Design review of a minibinder for a DUF922 protease

An exposed strand edge poses a particular chemical problem: its backbone needs hydrogen-bond partners in the right register, while the side chains around it need matching shapes and charges. The site on this target, a DUF922 domain-containing Zn-dependent protease from Flavobacteriaceae, offered a long strand flanked by loops and by helices bearing positive charges. All structures described here, and every gain, loss or tie in affinity, were computed rather than measured.

Target sequence: MESLKYFILYFFFASLATSTVIAQEEEAILWSPEYRLSWDDFKGAPPSIGSIAATTASGISYYFSSTETNGKMEVDFTVRTYFYPQKSWYKPEICNAVILSHEQLHFDIAEMFARKMRQQLAVTRFSSNIKAEVREIYEQINKELADFQRQYDRETDFSRYVAQQQAWNAAIKEELGY

Starting 70-residue minibinder: MKRYHPVVTGYSKRRSLFFDKDLTPEQREALAKKGYKLPESESDIPDFDALLDEDDDFEETEIEFEVDED

A model of the two together, with the target as the first chain:
Amino acid sequence: MESLKYFILYFFFASLATSTVIAQEEEAILWSPEYRLSWDDFKGAPPSIGSIAATTASGISYYFSSTETNGKMEVDFTVRTYFYPQKSWYKPEICNAVILSHEQLHFDIAEMFARKMRQQLAVTRFSSNIKAEVREIYEQINKELADFQRQYDRETDFSRYVAQQQAWNAAIKEELGY
Amino acid sequence: MKRYHPVVTGYSKRRSLFFDKDLTPEQREALAKKGYKLPESESDIPDFDALLDEDDDFEETEIEFEVDED
Repeated sequence: MESLKYFILYFFFASLATSTVIAQEEEAILWSPEYRLSWDDFKGAPPSIGSIAATTASGISYYFSSTETNGKMEVDFTVRTYFYPQKSWYKPEICNAVILSHEQLHFDIAEMFARKMRQQLAVTRFSSNIKAEVREIYEQINKELADFQRQYDRETDFSRYVAQQQAWNAAIKEELGY
Repeated sequence: MKRYHPVVTGYSKRRSLFFDKDLTPEQREALAKKGYKLPESESDIPDFDALLDEDDDFEETEIEFEVDED
């Protein structure tokens, strides 16, 4: 008897929470060569503890449609790089233009690997198992992206080595052509 | 027949760091007023190597593409 009452209360509360989540769509900023992040784009609440000055949430999204004709797969891919304002935050007391450029480069580096993914997709012949084949490409791209992001953070000491940060800024800007 | 596959979205969180020795007196005071703990160096961060290698920060979702073809 009490289990039924408890179950009904949970179901009602979960239903309201679920409805609220569905009604709120998360903002995302598409990477472009013409738009540079500003601190106003970092909308998350910073924690009160720790040594992190700022955090960039970014990554690669894909979707595709496919048509099989006479045993051949024809595919239309879309690969996009997004920054997520609500998942990204900064501490205004600490952050400056150098740190902003470090966070911007995290977003830029994600786009570098979105471009690699687009290139890989363009040269791949897909079978009827295309969903798994595309996922394998995406997983490999994300592995390489993570490795490159770690190298970037190691060499710049998470923005603290200003000369290295400036060298990385120039290199990535040249690679992406902005 | 053309088939539409779900949207796959992934992201990771990457970061900048600071230590107490990097701060001006004004910045240190401002952070202290907000109750921030101020590590003096990376040796004061017990999981510093984890910050460098946080591949487990990657999150992924799959969202069905909504098609109105009826």

The binder began with its first strand paired along the target from Ala53 to Ser66. Its following loop and first helix lay around the target's Ser51 and Ile94, while its second helix and second strand presented acids to the target's Arg150, Arg135 and Lys131. Each step made replacements in the working design, the best binder up to that point.

The first step changed lysine 13 to proline and aspartate 55 to phenylalanine, and predicted affinity was about the same. In the binder's first strand, Lys13 had rested against the target's Thr55 and Ala57, which proline only grazed. Phe55, in the second helix, reached the target's Ile52 and Phe158, where aspartate had made no lasting contact. A gain may have offset a loss, and neither replacement was kept.

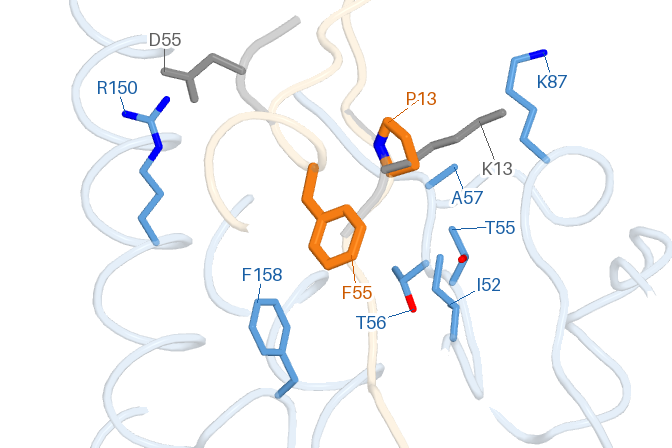
Lysine 13 to proline and aspartate 55 to phenylalanine near the target's Ile52, Thr55, Ala57 and Phe158, with old side chains gray, new ones orange and target residues blue. These views use one predicted model apiece and draw its polar contacts as dashes; the discussion ignores those that don't recur across predictions.

Phenylalanine 18 to tyrosine and isoleucine 45 to leucine were examined next, and modelled binding was essentially unaffected. The binder's Phe18 sat in a loop against the target's Ser51, Ile52, Ala53 and Ile94. Tyrosine preserved that seat and added hydrogen bonds to the target's Lys91 and Gly50 backbone, but Leu45 lost the contact that isoleucine had made with Ser51. The working design stayed as it was.

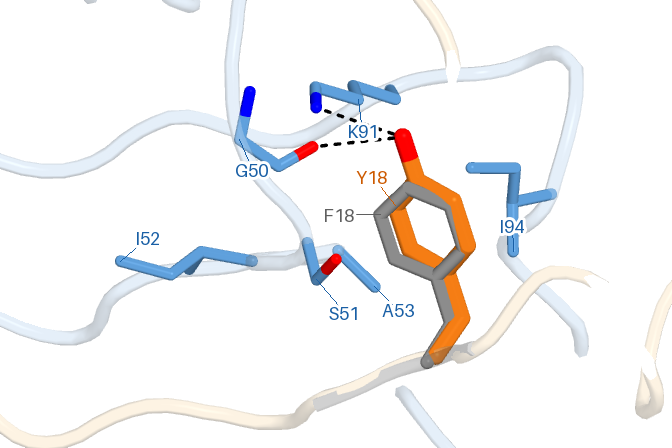
Phenylalanine 18 to tyrosine among the target's Gly50, Ser51, Lys91 and Ile94.

Introducing phenylalanine 18 to tryptophan with glutamate 60 to aspartate lowered predicted affinity. Trp18 kept the ring contacts and hydrogen-bonded to the target's Gly50, and Asp60, in the second strand, still paired with the target's Arg135. The binder's Leu23 did lose touch with the target's Ile94, perhaps displaced by the larger ring, but the contacts gave no clear cause. The pair was dropped.

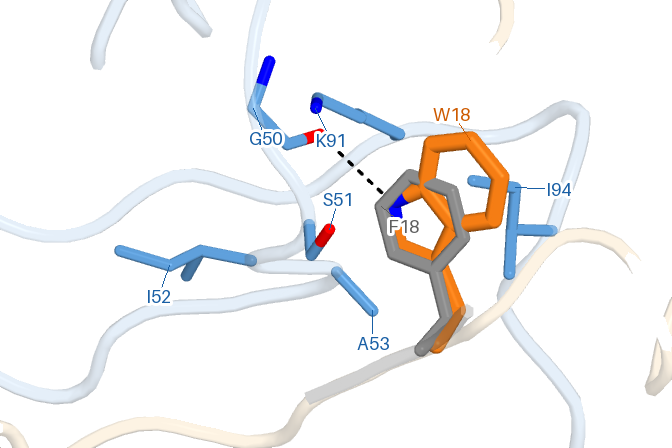
Phenylalanine 18 to tryptophan beside the target's Gly50, Ile52 and Ile94.

With serine 16 to alanine and leucine 31 to valine, computed affinity was retained. Alanine gave up the serine's side-chain hydrogen bond to the target's Glu103 but preserved the backbone bonds to Ala53, Ala54 and Glu103, suggesting that the hydroxyl was dispensable. Val31, in the first helix, still touched the target's Ile94, though no longer Glu93. Neither was adopted.

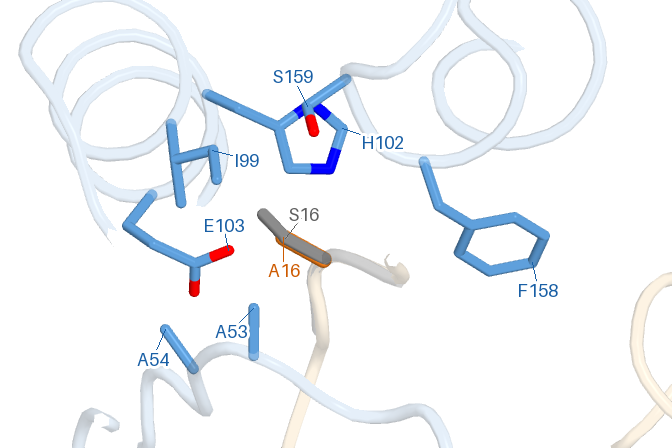
Serine 16 to alanine near the target's Ala53, Ala54 and Glu103.

Once phenylalanine 18 to tyrosine was combined with phenylalanine 58 to leucine, the binder was predicted to grip more tightly. Tyr18 again hydrogen-bonded to the target's Gly50 and Lys91, a polar rim suited to a hydroxyl. Leu58 lay against the target's Asn142, as phenylalanine had, and the binder's Asp49 gained a salt bridge to the target's Arg154. Since tyrosine had brought no net gain with a different partner, the credit belonged to the pair, and both entered the working design.

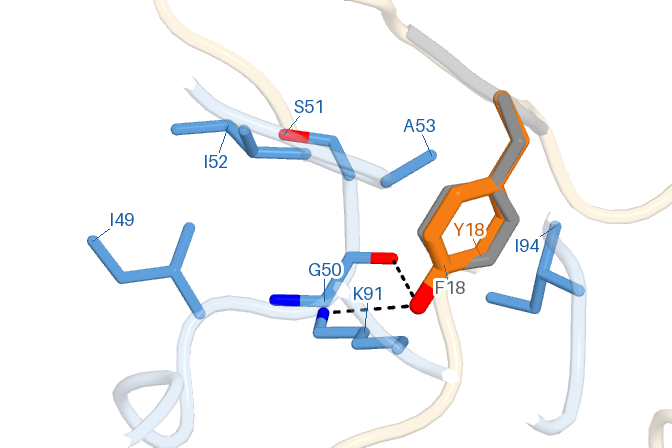
Phenylalanine 18 to tyrosine beside the target's Gly50, Ala53, Lys91 and Ile94.

A variant with arginine 15 to proline and tyrosine 18 to phenylalanine proved detrimental in the prediction. Pro15 maintained the arginine's contacts with the target's Ile52, His102 and Phe158, but Phe18 could not hydrogen-bond through its side chain to Gly50 or Lys91. The binder's Leu52 also came away from the target's Arg150. Either the missing hydroxyl or a proline stiffening the strand could have been responsible, and the variant was set aside.

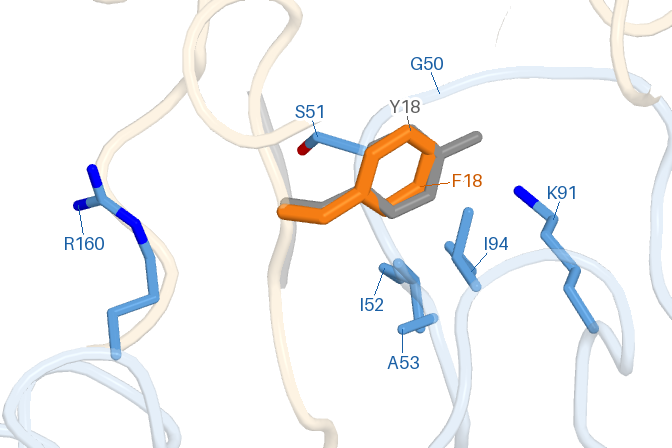
Tyrosine 18 to phenylalanine near the target's Gly50, Ser51 and Lys91.

Compared with the working design, a binder carrying lysine 13 to proline and tyrosine 18 to phenylalanine showed a predicted loss of affinity. Pro13 again only brushed the target's strand, and the hydroxyl's bonds again disappeared. Because this proline had been tolerated earlier, albeit with another partner, the result pointed toward a useful role for Tyr18 without isolating it. Lys13 and Tyr18 stayed.

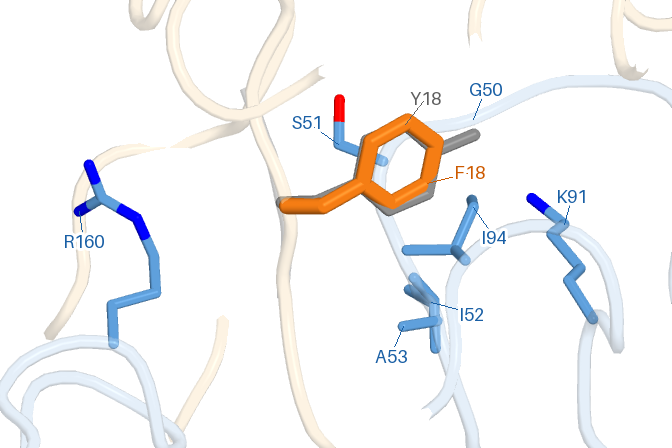
Tyrosine 18 to phenylalanine among the target's Gly50, Ile52, Lys91 and Ile94.

The next step tested proline 6 to asparagine and aspartate 57 to glutamate, and modelled binding was enhanced. Pro6, in the first strand, had scarcely reached the target's Tyr62, whereas Asn6 lay against Phe64 and paired with its backbone. The binder's first few residues shifted along the target, leaving Arg3 against Ser65. Residue 57 had no lasting contact in either form. Restoring the backbone NH that proline lacks was therefore the likelier explanation, though it was not tested alone. Both replacements were carried forward.

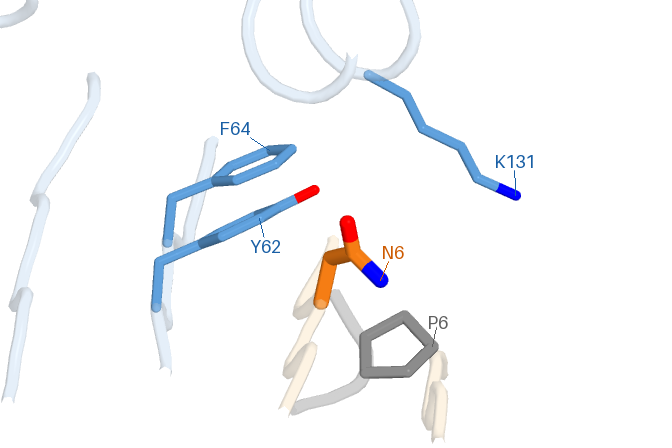
Proline 6 to asparagine beside the target's Tyr62 and Phe64.

Changing aspartate 56 to glutamine and glutamate 64 to aspartate reduced predicted affinity. The binder's Asp56 had touched the target's Ala146 and formed a salt bridge with Arg150; neutral glutamine did neither, and the binder's Asp49 lost its bridge to Arg150 too. Asp64 still paired with the target's Lys131, so the charge removed from the second helix seemed the more probable cause. Neither change was kept.

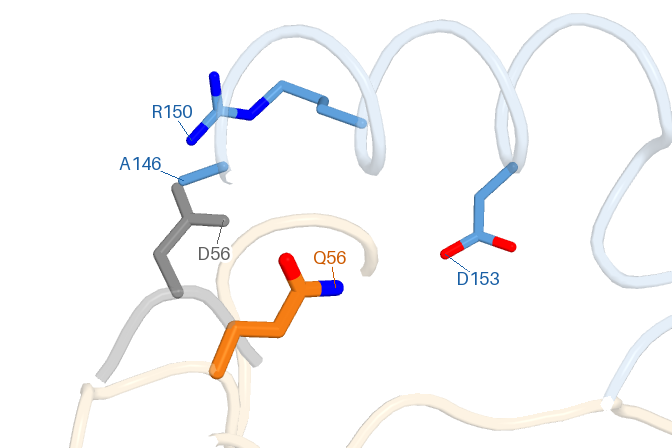
Aspartate 56 to glutamine near the target's Ala146, Arg150 and Asp153.

After arginine 3 to tryptophan and glycine 10 to valine, computed affinity fell sharply. The binder's Arg3 had formed salt bridges with the target's Glu74 and Asp76 and a hydrogen bond with Ser65, while tryptophan merely leaned on Thr67. Val10 kept the glycine's backbone bonds but placed a branched side chain against the target's Tyr138 and Asn142. Lost charge pairing, crowding or both could explain the large drop, and the pair was discarded.

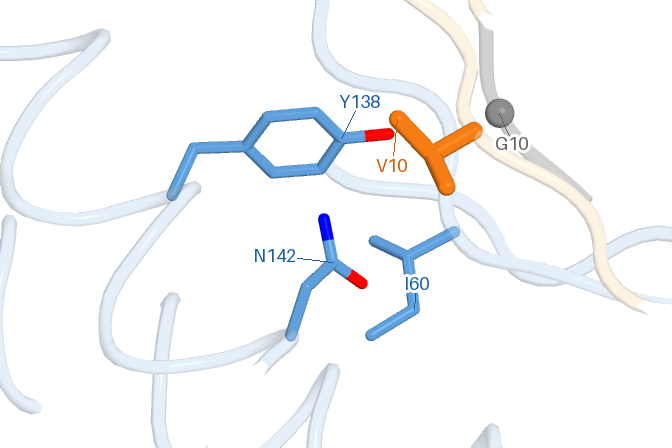
Glycine 10 to valine among the target's Ile60, Tyr138 and Asn142.

With lysine 2 to aspartate and aspartate 55 to isoleucine in place, the binder was expected to hold the target more loosely. Residue 2 kept its backbone bond to the target's Thr67. Ile55 touched the target's Phe158 and removed a like-charge approach to Asp153, both seemingly favorable, but the binder's Asp49 lost its bridges to Arg150 and Arg154. The second helix may have settled differently. The working design was unchanged.

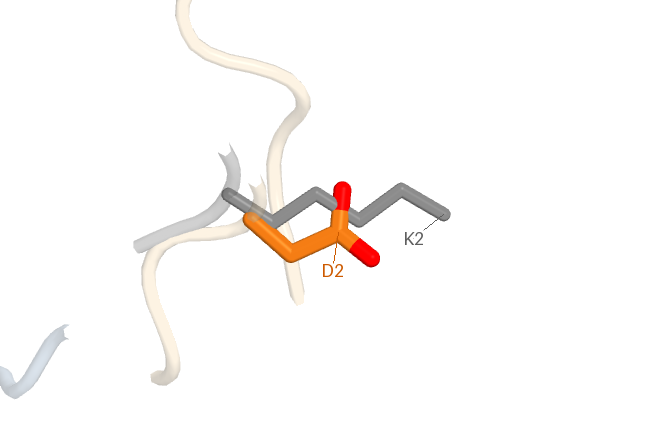
Lysine 2 to aspartate, with no target residue close enough to be drawn.

The computed verdict on glutamate 42 to serine with glutamate 62 to proline was unfavorable. The binder's Glu42, in a loop, had paired with the target's Arg160, although it also lay near Asp157. Glu62, in the second strand, had bridged the target's Lys131 and Arg135. Neither new residue held any contact, so the loss plausibly reflected missing salt bridges, perhaps compounded by proline in a strand. Both glutamates remained.

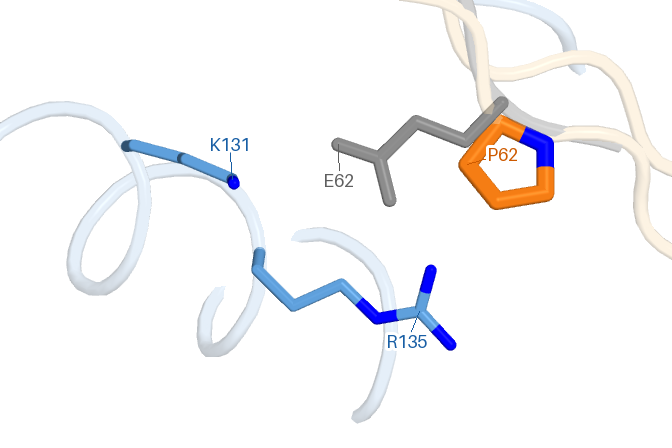
Glutamate 62 to proline near the target's Lys131 and Arg135.

Relative to the working design, the variant with threonine 9 to aspartate and leucine 58 to aspartate lost predicted affinity. Asp9 added a hydrogen bond to the target's Ser61, but Asp58 left Asn142, and the binder's Asp49 again lost its bridges. The cost of stripping water from an acid near the interface may have outweighed the new bond. The variant was not adopted.

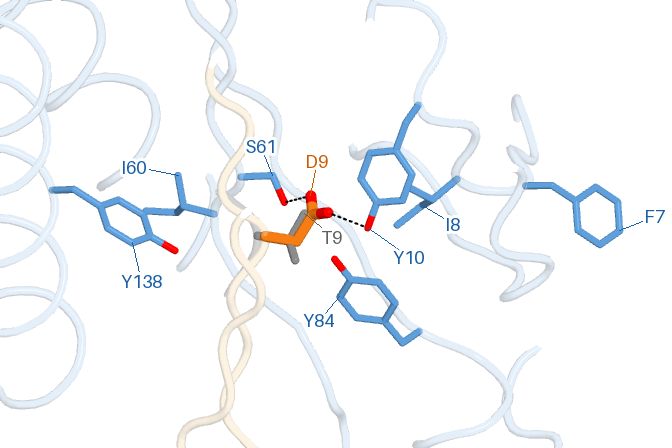
Threonine 9 to aspartate near the target's Ile60, Ser61 and Tyr84.

Tyrosine 4 to asparagine and serine 16 to tryptophan were then examined, and modelled binding was diminished. Asn4 kept its backbone pairing with the target's Ser66 but lost the ring's contact with Phe64. Trp16 reached the target's Ile99, His102, Phe158 and Arg160, yet lost the bonds to Glu103, and the binder's Arg15 lost its bond to His102. Since alanine had been tolerated at 16, bulk seemed a likelier problem there than the absent hydroxyl. Both were dropped.

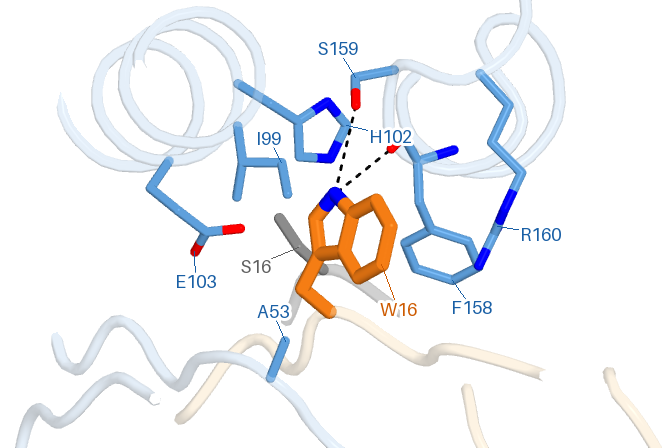
Serine 16 to tryptophan among the target's Ile99, His102, Glu103 and Phe158.

Making aspartate 22 to tryptophan together with lysine 37 to glutamine lowered the expected affinity. Trp22 gave up the aspartate's salt bridge to the target's Arg160, and the binder's Glu42 lost its own. Lys37 had paired with the backbone of the target's Ser48 and rested on Ile49, but glutamine only skimmed that loop. Either loosened attachment could have mattered, and neither replacement was retained.

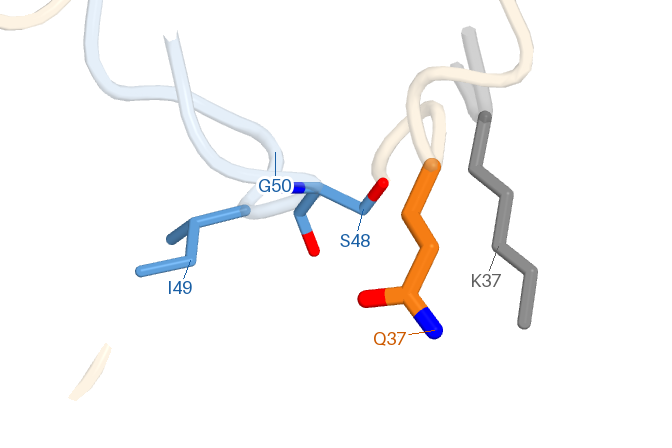
Lysine 37 to glutamine beside the target's Ser48, Ile49 and Gly50.

For glutamine 27 to glutamate with leucine 58 to valine, predicted affinity held about level. In the first helix, Glu27 traded a hydrogen bond to the target's Glu93 backbone for contact with Ile94, while the shorter Val58 hardly reached Asn142. The binder's Gly10 lost its backbone bonds and Asp49 its bridge to Arg150, a warning against blaming earlier losses on any single vanished contact. The working design stood.

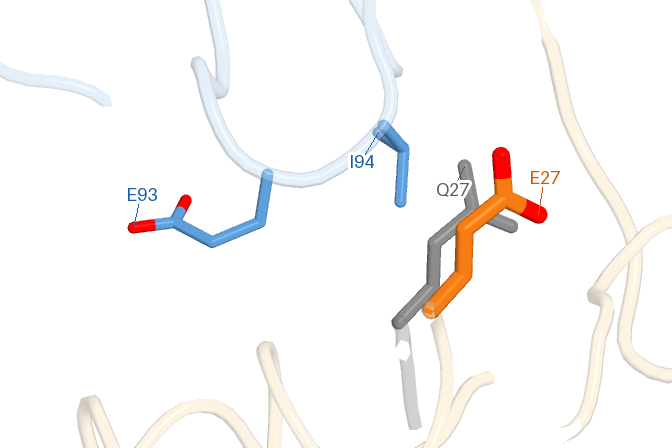
Glutamine 27 to glutamate near the target's Glu93 and Ile94.

The best design overall carried proline 6 to asparagine, phenylalanine 18 to tyrosine, aspartate 57 to glutamate and phenylalanine 58 to leucine. It was predicted to bind far better than the starting design, with a confidently modelled interface.

Final sequence: MKRYHNVVTGYSKRRSLYFDKDLTPEQREALAKKGYKLPESESDIPDFDALLDEDDELEETEIEFEVDED

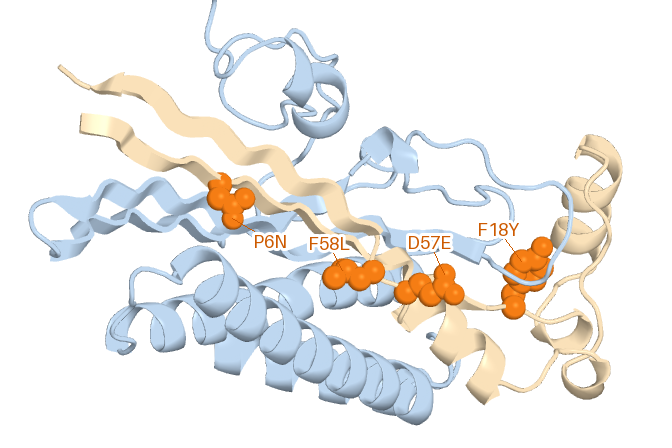
The whole final complex, with the target pale blue, the binder pale orange and the side chains that differ from the start as orange spheres.

The predictions favored a binder strand paired along the target from Ala53 to Ser66, with a backbone NH available at binder position 6, glycine at 10 and a small residue at 16. They favored tyrosine at 18, its ring against the target's Ile52 and Ile94 and its hydroxyl toward Gly50 and Lys91, and a nonpolar residue such as leucine at 58 beside the target's Asn142. Charges were best kept complementary: the binder's Arg3 facing Glu74 and Asp76, its acids at 22 and 42 facing Arg160, those at 49, 53 and 56 facing Arg150 or Arg154, and those at 60, 62 and 64 facing Lys131 or Arg135. Because replacements came in pairs, these preferences remained inferences, but the models argued against proline at 6 or 62, added bulk at 10 or 16, tryptophan at 18, and trading a paired charge for a neutral side chain.